# Reading a minibinder's interface with a YbjN domain protein

The target is a YbjN domain-containing protein from Mycobacteriaceae.

Target sequence: MKPAEVERFLEPTLTRAGLKLDEIQGDEIYGDRPAWAVYYRGHDSKLQVCWSARDGGIDFMLAPLDAPNEFGLLNRSKKWQFMLLLSAAHDDLTTPGLDADDNEVMSWLEALFKIHFEAARDALRSQAGTSDTP

Its site includes a charged stretch from R54 to D59, a hydrophobic patch formed by F82, L84, L85 and W108, and a loop running through S87 to T95.

We start from an 84-residue, three-helix minibinder: MTREELLREAAKRMVGHNAPDAARIARKLIYALLDDRGVDVEFTLSAYIDEDGEAMLTITTEDGTVTLHLADVLLAALRERRNQ

The predicted pose of the binder on its target:
């Protein structure tokens, strides 16, 4: 999947959550490994939708507004955290298999975001202004 | 609650609700650690809750299998290592 396709699919849901597209990065953001990231800016936090060819998965990461737009797996600022690590919410979703088509993966990403984003944002806000994050 | 205790609880929650998602996140973090060290190794992962309720990660390479607490992997990947 290309970053523009993911952005187009998720845009209505992310806009409803108050997130606006900020930047799309690809090429050379993870050394010589193919990767891309799409960055969004919200009221009190940033969101990154990231992918790497090495692991092939798409994930969400969150950071405070003062975080630089940097690939989340490098996380040089130490401000980017996975949404699923931040979220205390529960889901009963089935993770798509290796042979799932793009629409199945996109639908799963949308569902995952809807369940976990607010819980993850609230957890991130609770950490604001304190020591190291997990 | 300490940072380690928080990560342990997060690890249990992740594996208990969706072990494939927990393994997927752990895989990304392990690759980042290996890339920092210039290590190029193929591996597979599985995550599970053991009999004591602990979140475990089994890592398999061509040389063998190791089982670790998932929280230890999360801590290593998400914190600076040079404070050791």
């Amino acid at each position: 999947m290309k970053p523009a396709e993911v952005e187009r699919f998720l845009e209505p849901t992310l806009t409803r959550a108050g997130l606006k597209l900020d930047e799309i990065q690809g090429d050379e953001i993870y050394g010589d490994r193919p990767a891309w990231a799409v960055y969004y800016r919200g009221h009190d936090s940033k969101l990154q939708v990231c992918w790497s060819a090495r692991d092939g998965g798409i994930d969400f990461m969150l950071a405070p507004l003062d975080a630089p737009n940097e690939f989340g797996l490098l996380n040089r600022s130490k401000k980017w955290q996975f949404m699923l690590l931040l979220s205390a919410a529960h889901d009963d979703l089935t993770t798509p298999g290796l042979d799932a088509d793009d629409n199945e993966v996109m639908s799963w990403l949308e569902a995952l975001f809807k369940i976990h984003f607010e819980a993850a944002r609230d957890a991130l806000r609770s950490q604001a202004g304190t020591s190291d994050t997990p | 609650m300490t940072r380690e205790e928080l990560l342990r609880e997060a690890a249990k929650r992740m594996v208990g609700h969706n072990a494939p998602d927990a393994a997927r996140i752990a895989r990304k973090l392990i690759y980042a650690l290996l890339d920092d060290r210039g290590v190029d190794v193929e591996f597979t992962l599985s995550a599970y809750i053991d009999e004591d309720g602990e979140a475990m990660l089994t890592i398999t390479t061509e040389d063998g299998t190791v089982t670790l607490h998932l929280a230890d992997v999360l801590l290593a990947a998400l914190r600076e290592r040079r404070n050791q």

Each mutant is built on the best design so far, the incumbent, and compared with it. All structures and binding outcomes here are computed predictions, not measurements.

## H17→R

Is H17→R, in helix 1, predicted to impair binding?

Result: No, predicted binding improves, and this mutant becomes the incumbent. Histidine rests against target H90 and hydrogen-bonds to it. Arginine instead bonds to the backbone of target L84, S87 and A89 and lies against H116. Its long reach and branched tip probably suit these backbone oxygens.

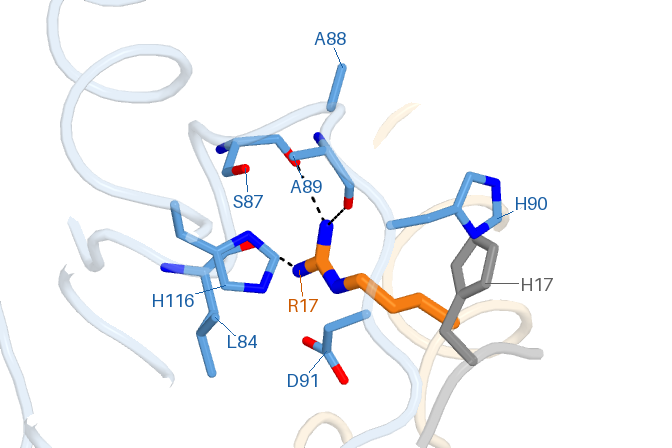
H17→R, with the old side chain gray, the new one orange, and target residues including L84, S87, A89 and H90 blue. Dashes in these pictures mark polar contacts in a single prediction; the discussion ignores those that don't recur across predictions.

## N18→I, P20→Y, D40→Y

How would N18→I, P20→Y and D40→Y change modelled engagement with the target?

Result: They greatly weaken it, leaving no reliable pose. In the incumbent, loop residue N18 hydrogen-bonds to target T95 and the L93 backbone, while binder P20 and D40 only graze the surface. Isoleucine's side chain cannot make those bonds, though any of these mutations could contribute.

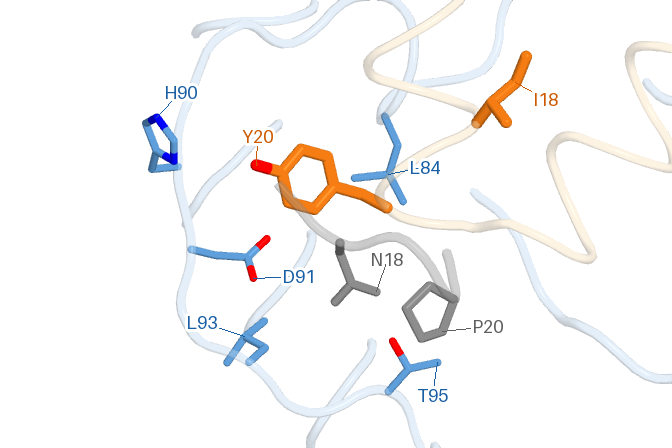
P20→Y and N18→I, overlaid on the incumbent's pose near target L93 and T95.

## M14→Y, R24→V, K28→V

Would a mutant with M14→Y, R24→V and K28→V be predicted to bind less well than the incumbent?

Result: Yes, far less well, and its placement is uncertain. The valines remove helix 2's salt bridges to target D55 and D59, while tyrosine adds bulk where helix 1 meets target L85. We cannot separate these effects.

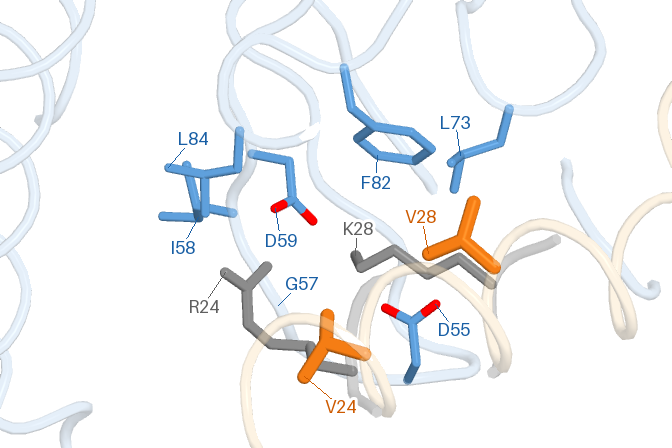
K28→V and R24→V, overlaid on the incumbent's pose near target D55, D59 and F82.

## D21→H, A23→E, R79→E

Are D21→H, A23→E and R79→E expected to increase affinity?

Result: No; a decrease is expected. In helix 2, histidine keeps aspartate's contact with target L84 and reaches W108, but gives up a hydrogen bond to T95. Binder I25 also loses target L84. The new glutamates make little or no contact, so position 21 is a likely but unproven cause.

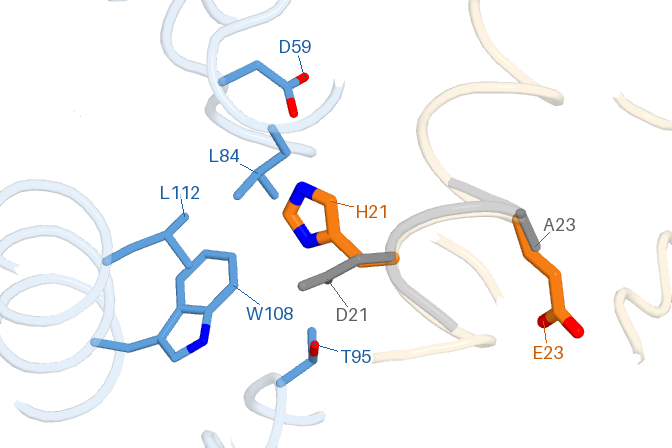
D21→H and A23→E, with target L84, T95 and W108.

## P20→E

Would the P20→E mutant outcompete the incumbent?

Result: Yes, plausibly: predicted binding is far better, and we keep E20. Both side chains merely brush target T95, so direct contact does not explain the gain. A negative charge may stabilize the start of helix 2. Elsewhere, binder A10 meets target L85, and binder D35 gains a hydrogen bond to target Y30 and a salt bridge to R33.

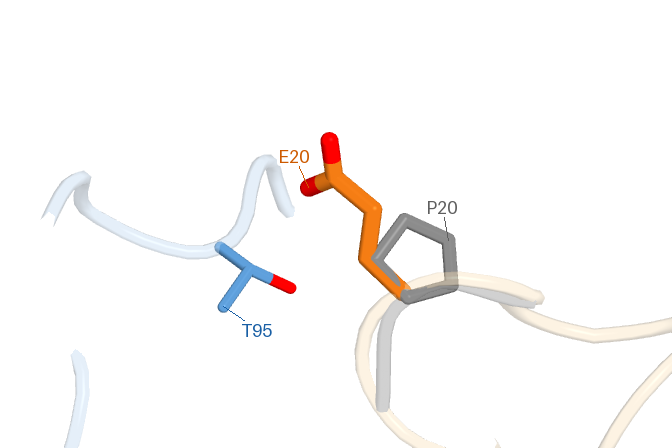
P20→E beside target T95.

## R17→L

Does R17→L impair modelled binding?

Result: Yes, severely. Leucine touches only target A88, whereas arginine bonds to the backbone of target L84, S87 and A89 and contacts H90 and H116. Hydrophobic contact appears a poor substitute for that network.

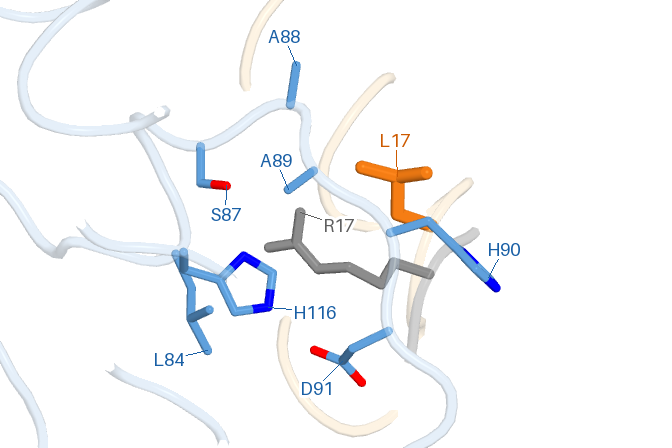
R17→L, with target L84, S87, A88 and A89.

## R17→E

How would R17→E change the binder's engagement?

Result: It sharply weakens predicted engagement. Glutamate hydrogen-bonds to target H90, much as the original histidine does. A carboxylate cannot donate hydrogen bonds to backbone oxygens, which probably accounts for the loss.

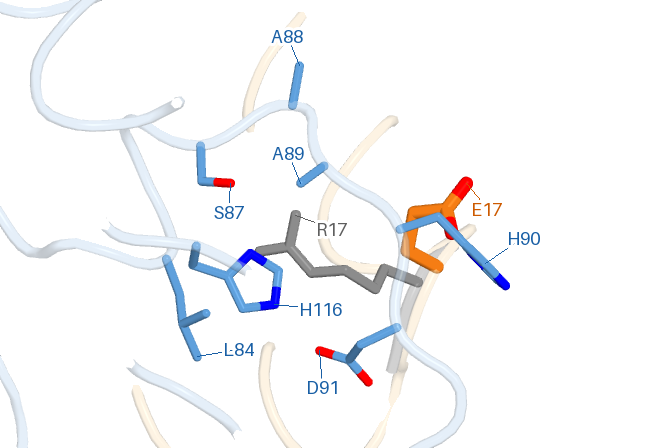
R17→E, with target S87, A89 and H90.

## E20→R

Would the E20→R mutant bind less well than the incumbent?

Result: Yes, it is predicted to bind less well. Arginine makes more direct contact, lying against target T95 and bonding to the P96 backbone, and binder A32 gains a backbone bond to target Y30. Yet the binder's A10 and D35 contacts that accompany E20 disappear. This fits an indirect benefit from negative charge at the helix start.

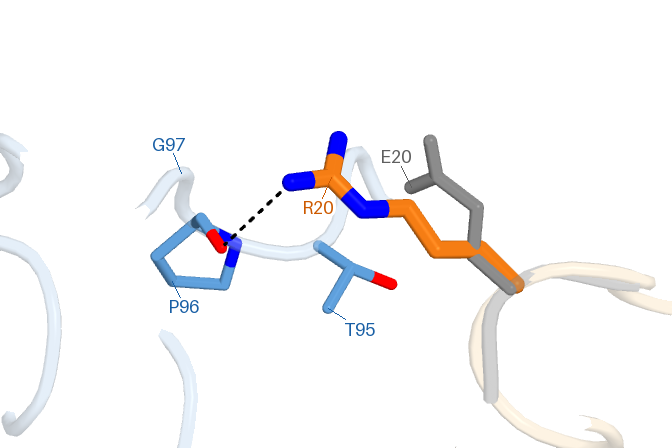
E20→R, with target T95, P96 and G97.

## N83→E

Is N83→E expected to increase affinity?

Result: No; essentially no change is expected, and N83 stays. This position lies in the binder's tail, where neither side chain keeps a lasting contact with the target.

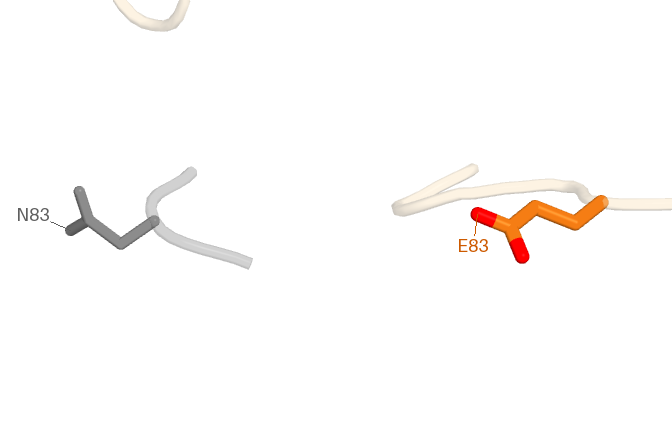
N83→E, with the old binder overlaid on the new pose and no target residue close enough to draw.

## R13→Q, K28→F, R82→W

Would a mutant with R13→Q, K28→F and R82→W outcompete the incumbent?

Result: No, it is predicted to lose heavily, with no dependable pose. Binder R13 bonds to the target's S87 backbone, and binder K28 pairs with target D55 and D59. Glutamine is shorter and phenylalanine uncharged, so either could be responsible. Binder R82 only skims target R76.

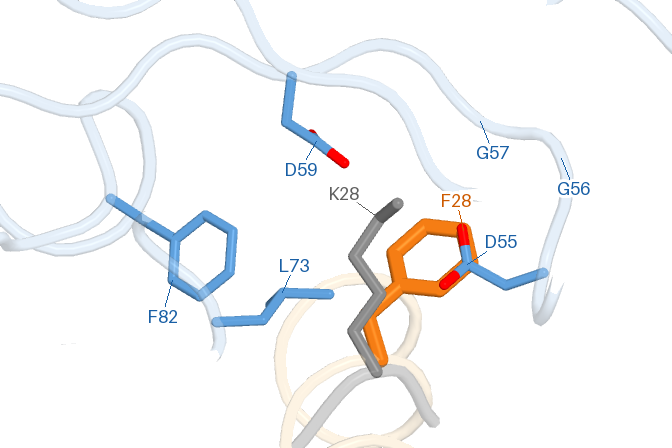
K28→F, overlaid on the incumbent's pose near target D55, D59 and F82.

## R24→E, I25→S, D35→S

Do R24→E, I25→S and D35→S, all in helix 2, impair predicted binding?

Result: Yes, greatly, and no clear pose emerges. Glutamate would face a like charge at target D59. The serines replace an isoleucine nestled against target F82 and L84 and an aspartate paired with target R33 and R54. Each change could be costly.

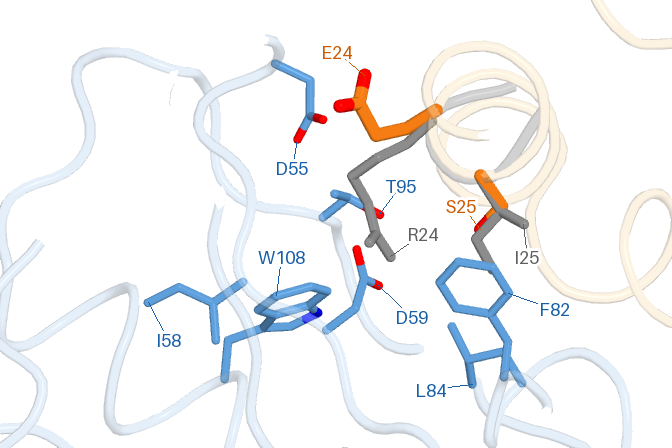
R24→E and I25→S, overlaid on the incumbent's pose near target D59, F82 and L84.

## M14→L, Y31→R, D35→Y

How would M14→L, Y31→R and D35→Y change engagement?

Result: They strengthen predicted engagement, and all three pass into the incumbent. Position 14 trades target L85 for L84. In helix 2, R31 keeps contact with target R54 and forms a salt bridge to D55, while binder K28 loses its own bridge to that residue. Binder Y35 gives up aspartate's salt bridges to lie against target Y30, G31, R54 and L74, bonding to the G31 backbone. The credit belongs to the set.

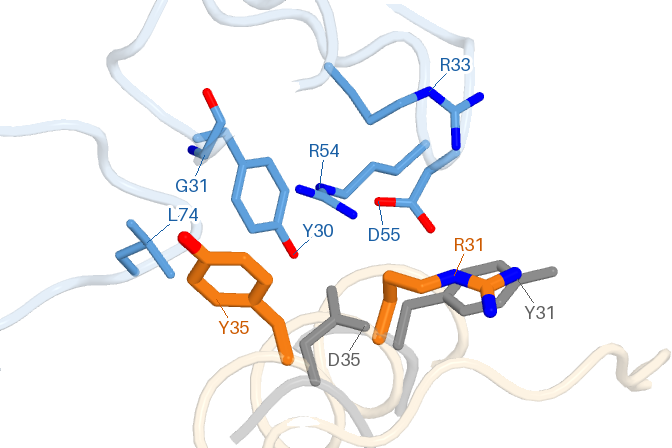
D35→Y and Y31→R, with target Y30, G31, R54 and D55.

## R17→H, R24→Y, I25→L

Would a mutant with R17→H, R24→Y and I25→L bind less well than the incumbent?

Result: Yes, far less well in the prediction, and the pose shifts. Histidine bonds to the backbone of target A88 and A89 but no longer to L84 or S87. Tyrosine forfeits the salt bridge to target D59, and leucine keeps target F82 while exchanging L84 for L85. The replacement contacts apparently fail to compensate.

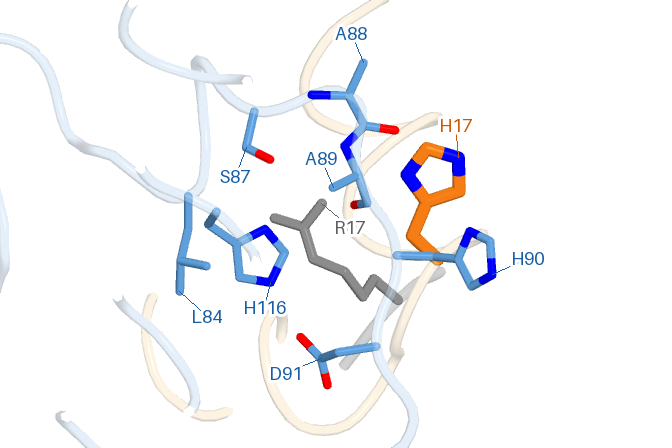
R17→H, with target A88, A89 and H90.

## N18→Y

Is N18→Y expected to increase affinity?

Result: No; a large decrease is expected, and the binder cannot be placed reliably. Asparagine's compact amide bonds to target T95 and the L93 backbone. Tyrosine is probably too large to reproduce that geometry.

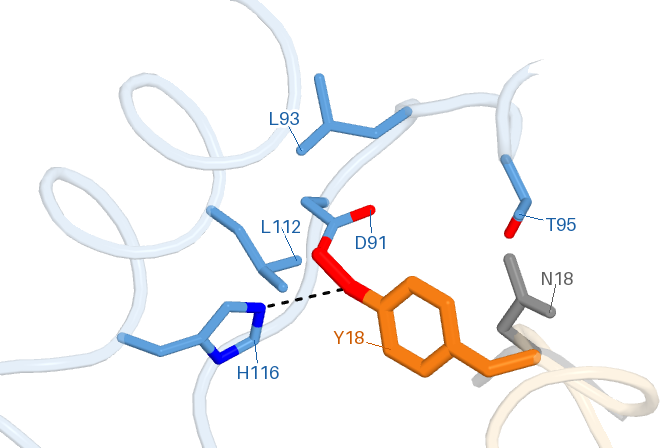
N18→Y, overlaid on the incumbent's pose near target L93 and T95.

## R17→K

Would the R17→K mutant outcompete the incumbent?

Result: No, it is predicted to lose by a wide margin. Lysine retains the charge and the contact with target H116, but none of the backbone bonds. Charge alone thus seems insufficient: arginine's flat guanidinium group can bridge backbone oxygens in a way the other residues tried here do not match.

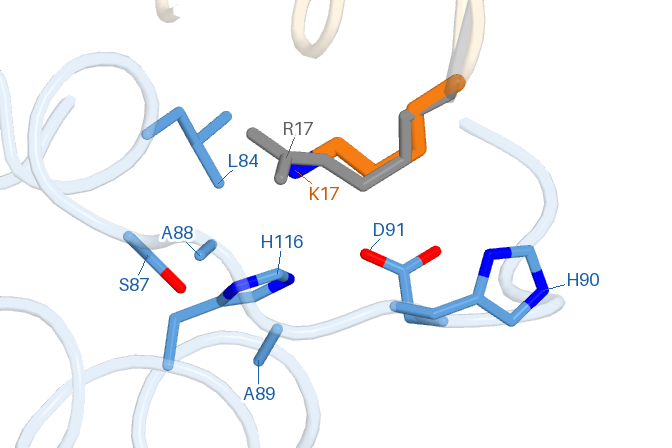
R17→K, with target L84, S87, A89 and H116.

## R24→Y

Does R24→Y alone impair modelled binding?

Result: Yes, severely. Tyrosine stays against target W108 and bonds to the I58 backbone, but the D59 salt bridge goes. The pose shifts, costing binder R13 its bond to target S87 and binder N18 its bond to target T95. The charge pair may hold the wider interface in register.

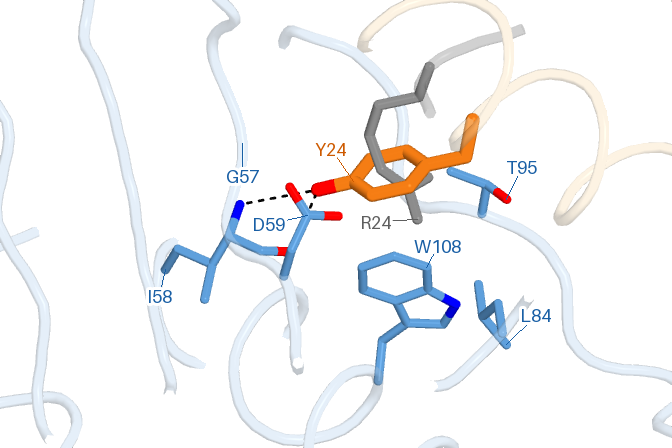
R24→Y, with target I58, D59 and W108.

## R13→I

How would R13→I change engagement?

Result: It greatly weakens predicted engagement. Arginine bonds from helix 1 to the backbone of target L85 and S87, whereas isoleucine scarcely reaches L85. Binder L14 and R17 also lose contacts, suggesting that R13 helps seat the helix.

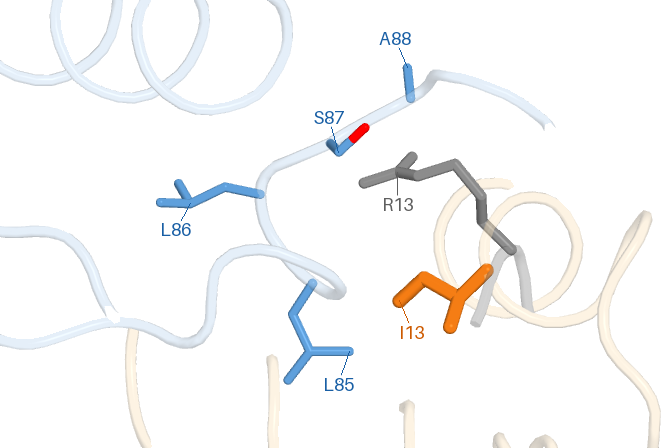
R13→I, with target L85, S87 and A88.

## What the target wants

The best design carries M14→L, H17→R, P20→E, Y31→R and D35→Y. It is predicted to bind far better than the start, with a confidently modelled interface.

Final sequence: MTREELLREAAKRLVGRNAEDAARIARKLIRALLYDRGVDVEFTLSAYIDEDGEAMLTITTEDGTVTLHLADVLLAALRERRNQ

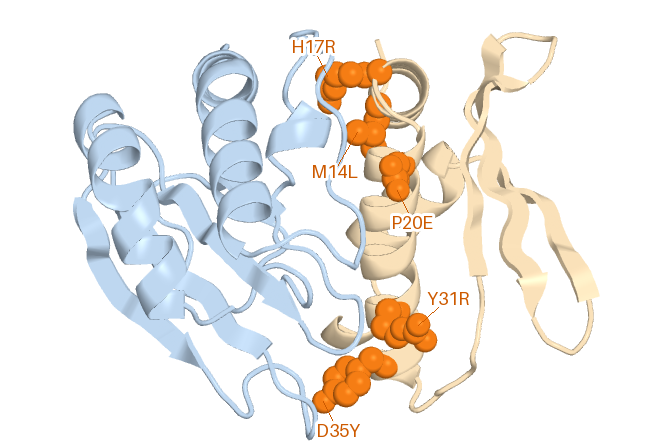
The final complex, with the target pale blue, the binder pale orange and side chains that differ from the start as orange spheres.

The predictions favor arginines at binder positions 13 and 17, donating hydrogen bonds to the target backbone from L84 to A89, and a compact asparagine at 18. In helix 2 they favor glutamate at 20, probably for an indirect reason, and arginine at 24 opposite target D59.

Grouped mutations give less certain support for binder D21 beside target T95, hydrophobic L14 and I25 on the target's nonpolar patch, positive K28 and R31 by its acidic residues, and aromatic Y35 against its loops.

The predictions argue against replacing binder R17, even with lysine, and against isoleucine at 13, arginine at 20 or tyrosine at 18 or 24.